# Molecular recognition of a PAS domain protein by a helical minibinder

The surface covered by this binder is one face of a helix, together with neighbouring loops and a short strand. It offers aromatic and aliphatic side chains, flanked by lysine and arginine. The target is a PAS domain S-box protein from Flavobacteriaceae bacterium HL-DH10, and the sequence shown may be just one of its domains.

Target sequence: MFQQDQEIFNILLETVSEGVIIADSHQRIMETNTSAETIFGYTKKEFLNKKLNYLTPSNYHTSHSLYLKKLIQIGKRRKLGKALDIFALKKNGTIFPIEVELNPFTIHNKTYVMVVFKDVSEKKRLKKT

Starting minibinder, 81 residues: SSSKMSKKARRILAIEAAEMLLSGNLKYFEQGLDALFEVIDEDPEDAKEVIKEAIKEVKKSDADNKEYVLSILKDLLSMVE

In silico complex, binder last:
Amino acid sequence: MFQQDQEIFNILLETVSEGVIIADSHQRIMETNTSAETIFGYTKKEFLNKKLNYLTPSNYHTSHSLYLKKLIQIGKRRKLGKALDIFALKKNGTIFPIEVELNPFTIHNKTYVMVVFKDVSEKKRLKKT
Amino acid sequence: SSSKMSKKARRILAIEAAEMLLSGNLKYFEQGLDALFEVIDEDPEDAKEVIKEAIKEVKKSDADNKEYVLSILKDLLSMVE
Repeated sequence: MFQQDQEIFNILLETVSEGVIIADSHQRIMETNTSAETIFGYTKKEFLNKKLNYLTPSNYHTSHSLYLKKLIQIGKRRKLGKALDIFALKKNGTIFPIEVELNPFTIHNKTYVMVVFKDVSEKKRLKKT
Repeated sequence: SSSKMSKKARRILAIEAAEMLLSGNLKYFEQGLDALFEVIDEDPEDAKEVIKEAIKEVKKSDADNKEYVLSILKDLLSMVE
């Protein structure tokens, strides 16, 4: 039963074509899917040593990091990157635009967020050309 | 009426939130956000009007972060419309 639940969870994470990251209330990364690993260039082990803010260009938007923290704390589902440009930072130092859906949830009175995202570099490049 | 704030109280909060968000000080930026989230939680209709007034105040400013603060306020407004 317990092993079957974990196997089902892992299968479901990998069926999502978008990147998935799950973080706790301190923004510590607890889980990723393969798409997230491919997009950012980190292995799962490398992700699990990081906080979400490590994946953003922190020296550009400390106010933005704080705003995202507040959105997570209010516990409401949010879609970002359509009206307000959102950027992420790959392991190789590349800054790229993303569209993000923040899906907060609570288990045993602890708050988590499932971050679902996609790299929109190609979408924005096509609009320029 | 479902609104719990007077028009004057909404305008005062809007001006104060705008100034805090524009200040360039991260602690004041957080305080401005907290004030707006609090009114969003208490009464979305008051929040809608406060945020609209805050947008008007920010548009008057020539602060370096004006456009970013407008983006934040527009995002917050979408939460209550």

The binder initially engages through its second and fourth helices. Its Leu33, Ile72, Asp75 and Leu76 gather around target Tyr67, its Glu30 and Asp34 form salt bridges with target Lys70, and its Tyr68 hydrogen bonds to target His64.

All structures and binding outcomes here are computed predictions, not measurements. Each mutant is compared with the parent sequence, the best design so far, and its mutations are carried forward only if it ranks higher.

## 1. Leucine 33 to phenylalanine, leucine 76 to isoleucine

Changing binder leucine 33 to phenylalanine and leucine 76 to isoleucine lowers predicted affinity. Both leucines rest against target Tyr67 in the parent sequence, whereas the mutant cannot be placed reliably. A larger ring or a shifted branch point may spoil the fit around this tyrosine, even though both replacements are hydrophobic.

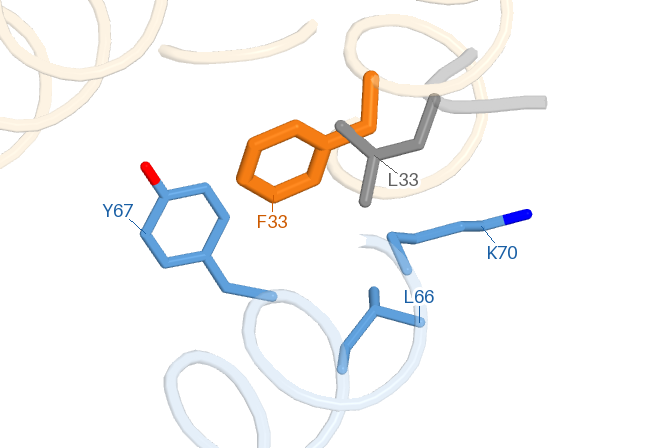
Leucine 33 to phenylalanine, with the old side chain in gray, the new one in orange, and target Leu66, Tyr67 and Lys70 in blue. The close-ups each come from a single predicted structure, whose polar contacts are dashed; the text counts only contacts that most of the models share.

## 2. Leucine 26 to threonine, isoleucine 72 to tryptophan

The mutant combining leucine 26 to threonine with isoleucine 72 to tryptophan ranks lower. Binder Leu26 originally touches target Leu66, and Ile72 touches target Tyr67; the new arrangement is uncertain. Threonine offers less nonpolar surface and tryptophan needs much more room, so either could be responsible.

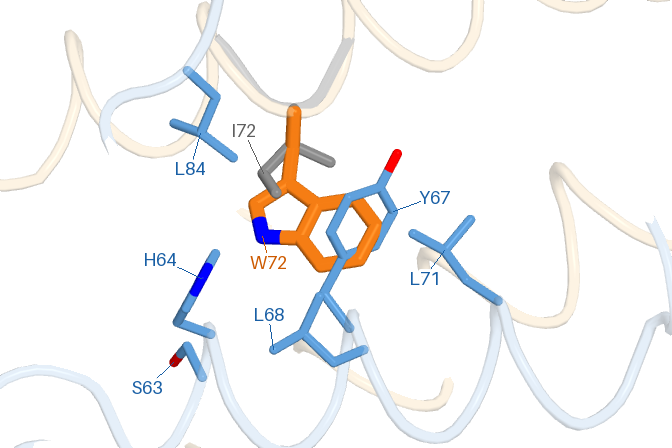
Isoleucine 72 to tryptophan, with the mutant laid onto the earlier pose near target His64, Tyr67 and Leu71.

## 3. Proline 44 to aspartate, aspartate 75 to asparagine

Mutating proline 44 to aspartate and aspartate 75 to asparagine gives a better predicted binder, which becomes the parent sequence. Pro44, in the binder's third helix, has no stable partner, but Asp44 forms a salt bridge with target Arg78. Asn75 keeps the hydrogen bond to target Tyr67 while shifting its packing from that ring to Leu84.

Binder Ile40 also gains packing and a backbone hydrogen bond with target Arg78, and binder Asp41 pairs with target Arg77. Engaging these arginines plausibly helps, although neither mutation can be credited alone.

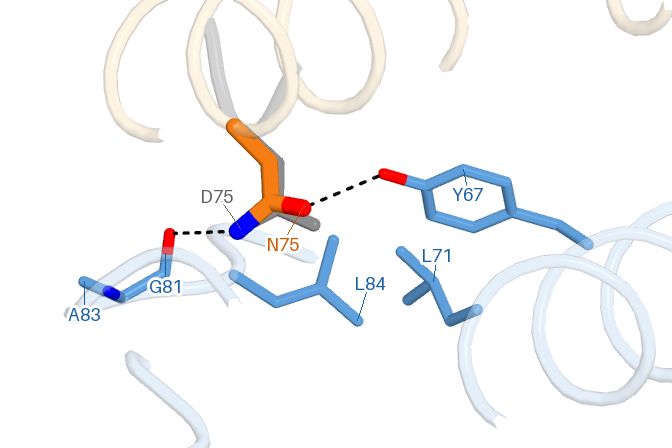
Aspartate 75 to asparagine, with the old binder laid onto the new pose near target Tyr67 and Leu84.

## 4. Glutamate 30 to serine, isoleucine 40 to arginine

Predicted affinity is lower after mutation of glutamate 30 to serine and isoleucine 40 to arginine. Glu30 lies against target Leu66 and Lys70 and forms a salt bridge with the lysine; the shorter serine manages only a hydrogen bond to it. Arg40 still touches target Arg78 but brings like charges together, and binder Asp41 loses its bridge to target Arg77. Poorer charge complementarity is a likely cause.

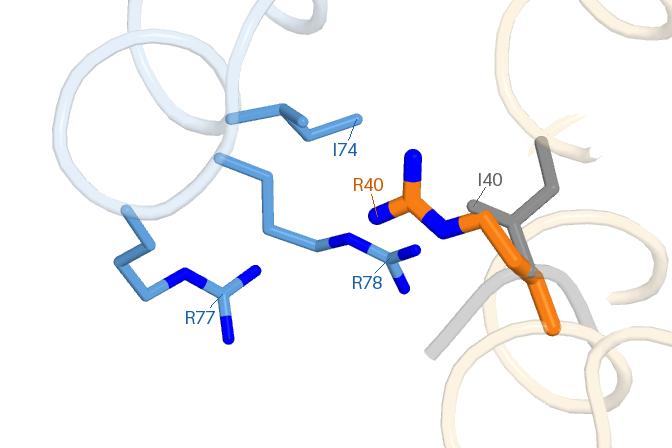
Isoleucine 40 to arginine beside target Ile74, Arg77 and Arg78.

## 5. Phenylalanine 29 to aspartate, serine 71 to glutamate

With phenylalanine 29 changed to aspartate and serine 71 to glutamate, the design ranks far lower. In the parent sequence, Phe29 covers target Ser63 and Ser71 hydrogen bonds to the backbone of target Asp85. No dependable complex emerges for the mutant, perhaps because it loses an aromatic surface or brings an acid close to that aspartate.

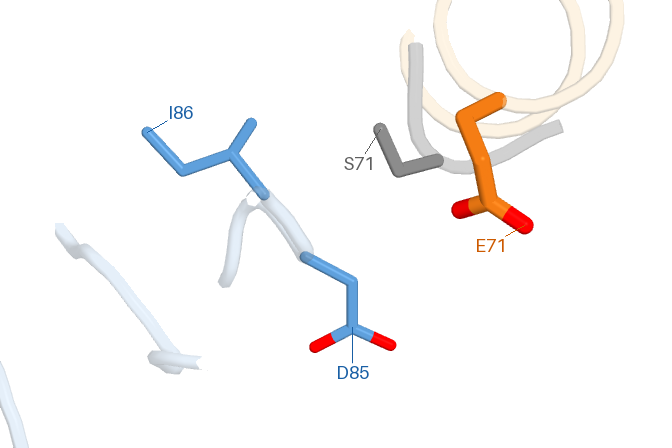
Serine 71 to glutamate near target Asp85 and Ile86.

## 6. Glutamate 30 to glutamine, asparagine 75 to lysine

Glutamate 30 to glutamine, paired with asparagine 75 to lysine, yields a far poorer predicted binder. Its position on the target is unresolved. Neutral glutamine cannot reproduce the salt bridge to target Lys70, and a long, charged lysine may fit badly where asparagine meets target Tyr67 and Leu84.

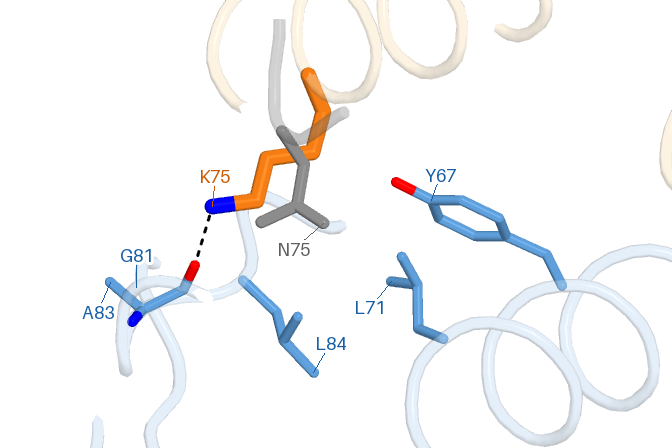
Asparagine 75 to lysine among target Tyr67, Leu71 and Leu84.

## 7. Isoleucine 40 to valine, methionine 79 to lysine

The mutations isoleucine 40 to valine and methionine 79 to lysine lower predicted affinity. Val40 retains the backbone hydrogen bond with target Arg78 but loses the packing. Met79 contacts target Ile74 and Arg78, whereas Lys79 turns to target Leu80 and the backbone of Lys82. Binder Glu30 also loses its salt bridge. New packing by binder Leu33, Phe37 and Tyr68 apparently fails to compensate.

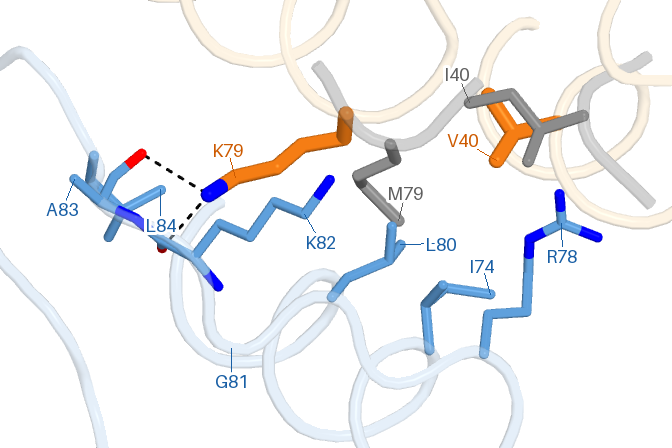
Methionine 79 to lysine and isoleucine 40 to valine, with target Ile74, Arg78, Leu80 and Lys82.

## 8. Tyrosine 28 to phenylalanine, asparagine 75 to aspartate

Changing tyrosine 28 to phenylalanine and asparagine 75 back to aspartate makes a poorer predicted binder. Position 28 has no lasting target contact in either form. Asp75 still hydrogen bonds to target Tyr67, yet binder Ile40 and Asp41 lose their contacts with target Arg78 and Arg77. These contacts arrive with Asn75 in mutant 3, which suggests that the neutral amide supports them, though an effect of position 28 is not excluded.

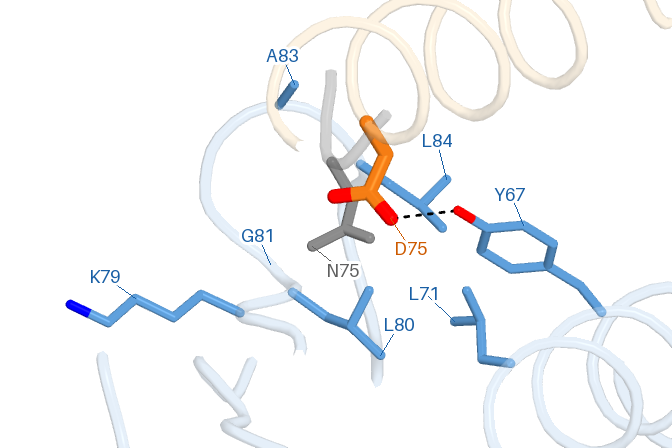
Asparagine 75 to aspartate near target Tyr67, Leu80 and Leu84.

## 9. Isoleucine 40 to tyrosine, aspartate 44 to serine

Predicted affinity is far lower for isoleucine 40 to tyrosine together with aspartate 44 to serine. Both original residues hold target Arg78, and the mutant has no trustworthy bound geometry. Serine lacks the charge for a salt bridge, while tyrosine may be too bulky to sit beside the arginine.

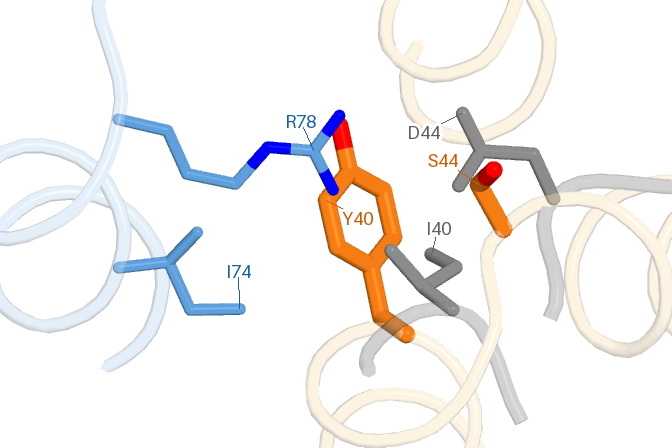
Isoleucine 40 to tyrosine and aspartate 44 to serine, with target Ile74 and Arg78.

## 10. Glutamate 38 to aspartate, serine 71 to methionine

The mutant carrying glutamate 38 to aspartate and serine 71 to methionine ranks higher and becomes the parent sequence. Neither acid at position 38 consistently touches the target. Met71 exchanges serine's hydrogen bond to the backbone of target Asp85 for packing against Asp85 and Ile86. A flexible nonpolar side chain may suit this strand, but its contribution is not isolated.

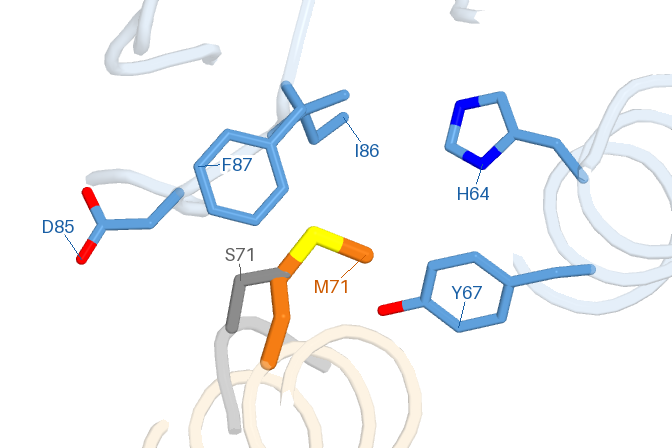
Serine 71 to methionine beside target Asp85, Ile86 and Phe87.

## 11. Leucine 26 to isoleucine, valine 58 to alanine

Mutating leucine 26 to isoleucine and valine 58 to alanine raises predicted affinity, and both are carried forward. Leu26 at this stage touches only target Thr62, whereas Ile26 spans Thr62, Ser63 and Leu66. Binder Tyr68 also gains contact with target Ser63. The broader packing may help, as might an indirect effect of position 58, which has no regular target partner.

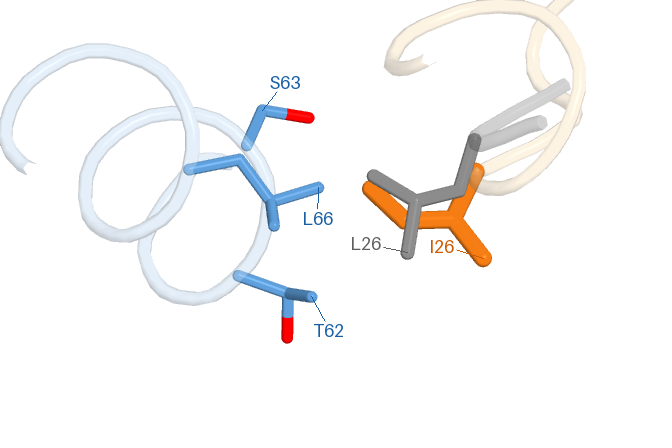
Leucine 26 to isoleucine beside target Thr62, Ser63 and Leu66.

## 12. Isoleucine 15 to lysine, tyrosine 68 to glutamate

A poorer predicted binder results from isoleucine 15 to lysine and tyrosine 68 to glutamate. Tyr68 nestles against target Tyr60, Ser63 and His64, hydrogen bonding to the histidine's side chain and backbone. Glu68 touches target Tyr60 and bonds to Ser63 but leaves the histidine unengaged. That loss probably matters, although Lys15, away from the interface, could affect the binder's own fold.

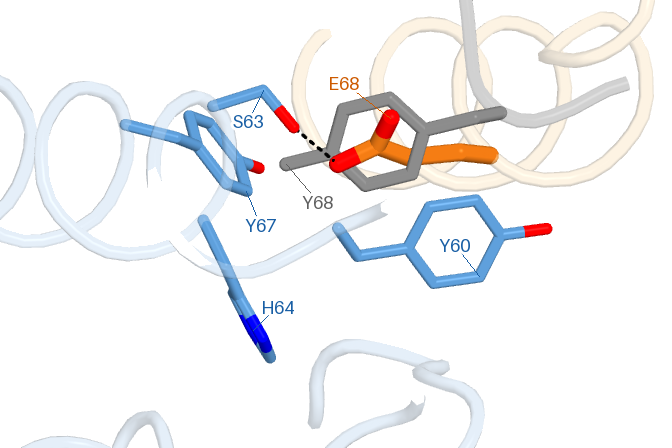
Tyrosine 68 to glutamate near target Tyr60, Ser63 and His64.

## 13. Isoleucine 72 to aspartate, asparagine 75 to lysine

With isoleucine 72 mutated to aspartate and asparagine 75 to lysine, the design ranks far lower. In the parent sequence, Ile72 leans on target Tyr67 and Asn75 now touches target Ala83. The mutant's placement is uncertain, but burying charged groups near the tyrosine would be expected to carry a desolvation cost.

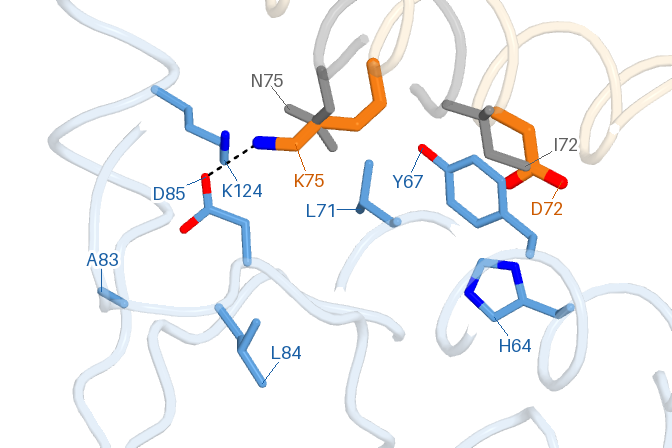
Asparagine 75 to lysine and isoleucine 72 to aspartate, with target Tyr67, Ala83 and Leu84.

## 14. Tyrosine 68 to valine, serine 78 to tryptophan

Tyrosine 68 to valine and serine 78 to tryptophan together give much lower predicted affinity. Val68 still touches target Tyr60 and His64 but cannot make tyrosine's hydrogen bonds. Binder position 78 only grazes the target, at Lys82 before and at Ala83 and Asp85 afterwards. Binder Met71 gains target Phe87, but Ile26 loses target Leu66 and Met79 loses its backbone bond with target Arg78. The missing hydrogen bonds may explain part of the drop.

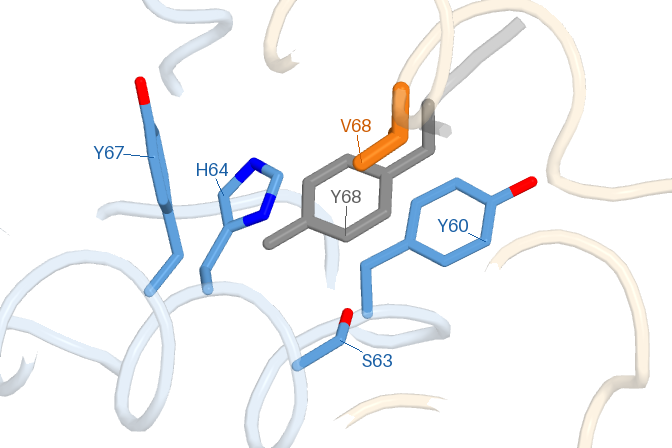
Tyrosine 68 to valine near target Tyr60 and His64.

## 15. Aspartate 44 to proline, tyrosine 68 to aspartate

Returning aspartate 44 to proline while changing tyrosine 68 to aspartate produces a far poorer predicted binder. No reliable complex is obtained. Proline cannot form the salt bridge to target Arg78, and a short acid is unlikely to replace the ring beside target His64, so both ends of the interface probably suffer.

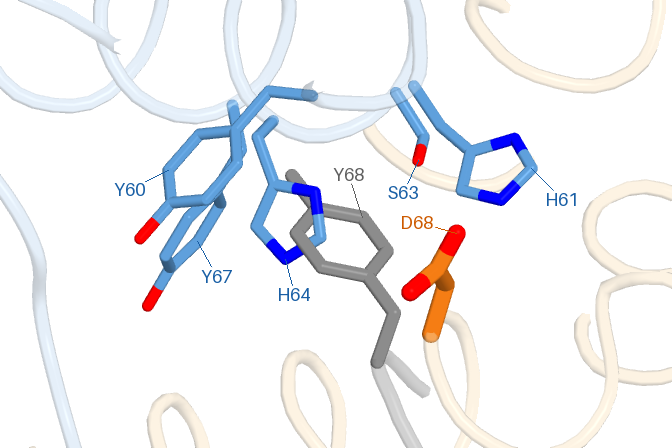
Tyrosine 68 to aspartate with target Tyr60, Ser63 and His64.

## 16. Isoleucine 26 to leucine, methionine 71 to serine

Reverting isoleucine 26 to leucine and methionine 71 to serine leaves predicted affinity about the same, so the parent sequence stays. Leu26 retreats to target Thr62, and Ser71 trades packing against target Ile86 for the bond to the backbone of Asp85. Other contacts shift in both directions. This tempers the reading of mutants 10 and 11: either Ile26 and Met71 together add little, or the rearranged contacts make up for them.

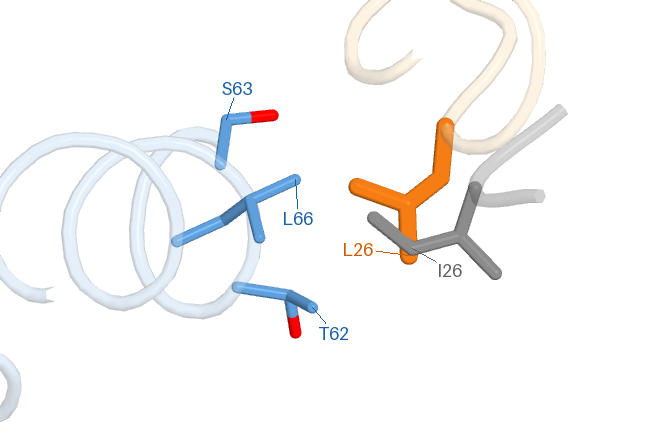
Isoleucine 26 to leucine beside target Thr62, Ser63 and Leu66.

## 17. Arginine 11 to lysine, alanine 14 to glycine

The mutant with arginine 11 changed to lysine and alanine 14 to glycine ranks higher and becomes the parent sequence. Both positions lie in the binder's first helix, without sustained target contact before or after. Binder Met71 gains packing against target Phe87, but the contacts do not explain how the mutations act.

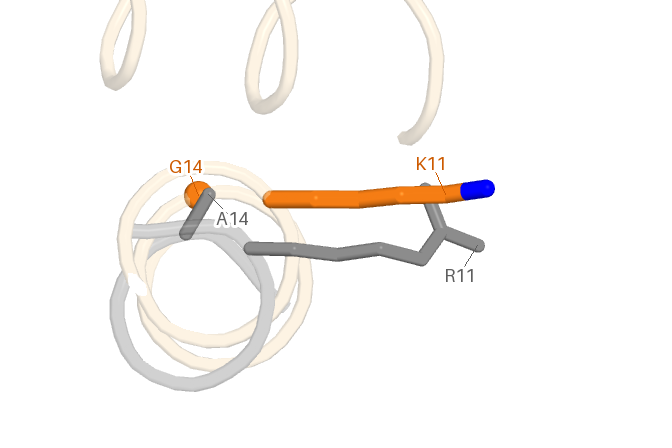
Arginine 11 to lysine and alanine 14 to glycine, with no target residue close enough to be drawn.

## 18. Phenylalanine 29 to serine, isoleucine 72 to tryptophan

Predicted affinity is far lower with phenylalanine 29 changed to serine and isoleucine 72 to tryptophan. Ser29 gives up the ring's contact with target Ser63 and merely brushes Leu66; binder Ile26 loses Ser63 too. Trp72 extends beyond target Tyr67 to Leu71 and Ile86, yet wider contact need not mean better fit. Crowding would be consistent with mutant 2, although losing Phe29 would equally fit mutant 5.

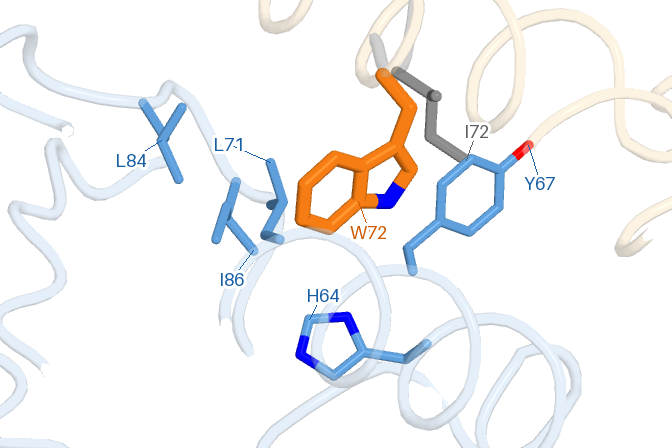
Isoleucine 72 to tryptophan among target Tyr67, Leu71 and Ile86.

## What the target wants from a binder

The best design overall is mutant 17, which ranks far higher than the start and has a confidently predicted interface. It carries Lys11, Gly14, Ile26, Asp38, Asp44, Ala58, Met71 and Asn75.

Final sequence: SSSKMSKKARKILGIEAAEMLLSGNIKYFEQGLDALFDVIDEDDEDAKEVIKEAIKEAKKSDADNKEYVLMILKNLLSMVE

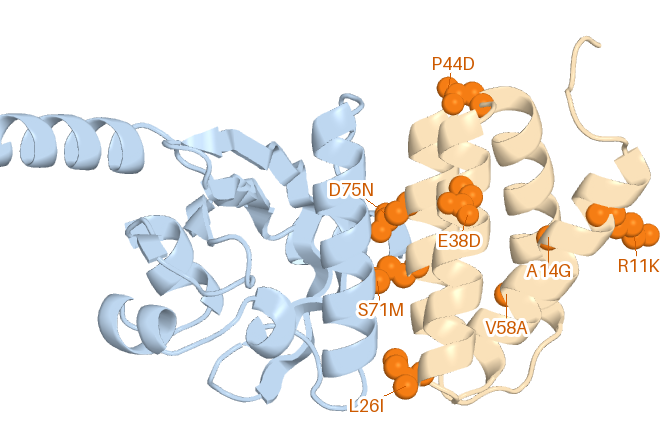
The final complex, with the target in pale blue, the binder in pale orange, and side chains that differ from the start as orange spheres.

Because the mutations come in pairs, preferences at single positions remain inferences. The predictions favor a closely fitted hydrophobic centre, with binder Leu33, Phe37 and Ile72 around target Tyr67 and a neutral Asn75 hydrogen bonding to it. At one end, they favor aromatic residues: binder Phe29 against target Ser63, and binder Tyr68 bonded to target His64. Along the basic side, they favor acids at binder positions 34, 41 and 44, facing target Lys70, Arg77 and Arg78, supported by packing from binder Glu30, Ile40 and Met79. Binder positions 26 and 71 are more forgiving, with isoleucine and methionine ranking about level with leucine and serine.

The predictions disfavor designs that put charges at binder positions 29, 40, 68, 72, 75 or 79, glutamate at 71, or bulky rings at 33, 40 or 72. They also argue against giving up the hydrogen bonds of binder Tyr68 or the acids that face the target's basic residues.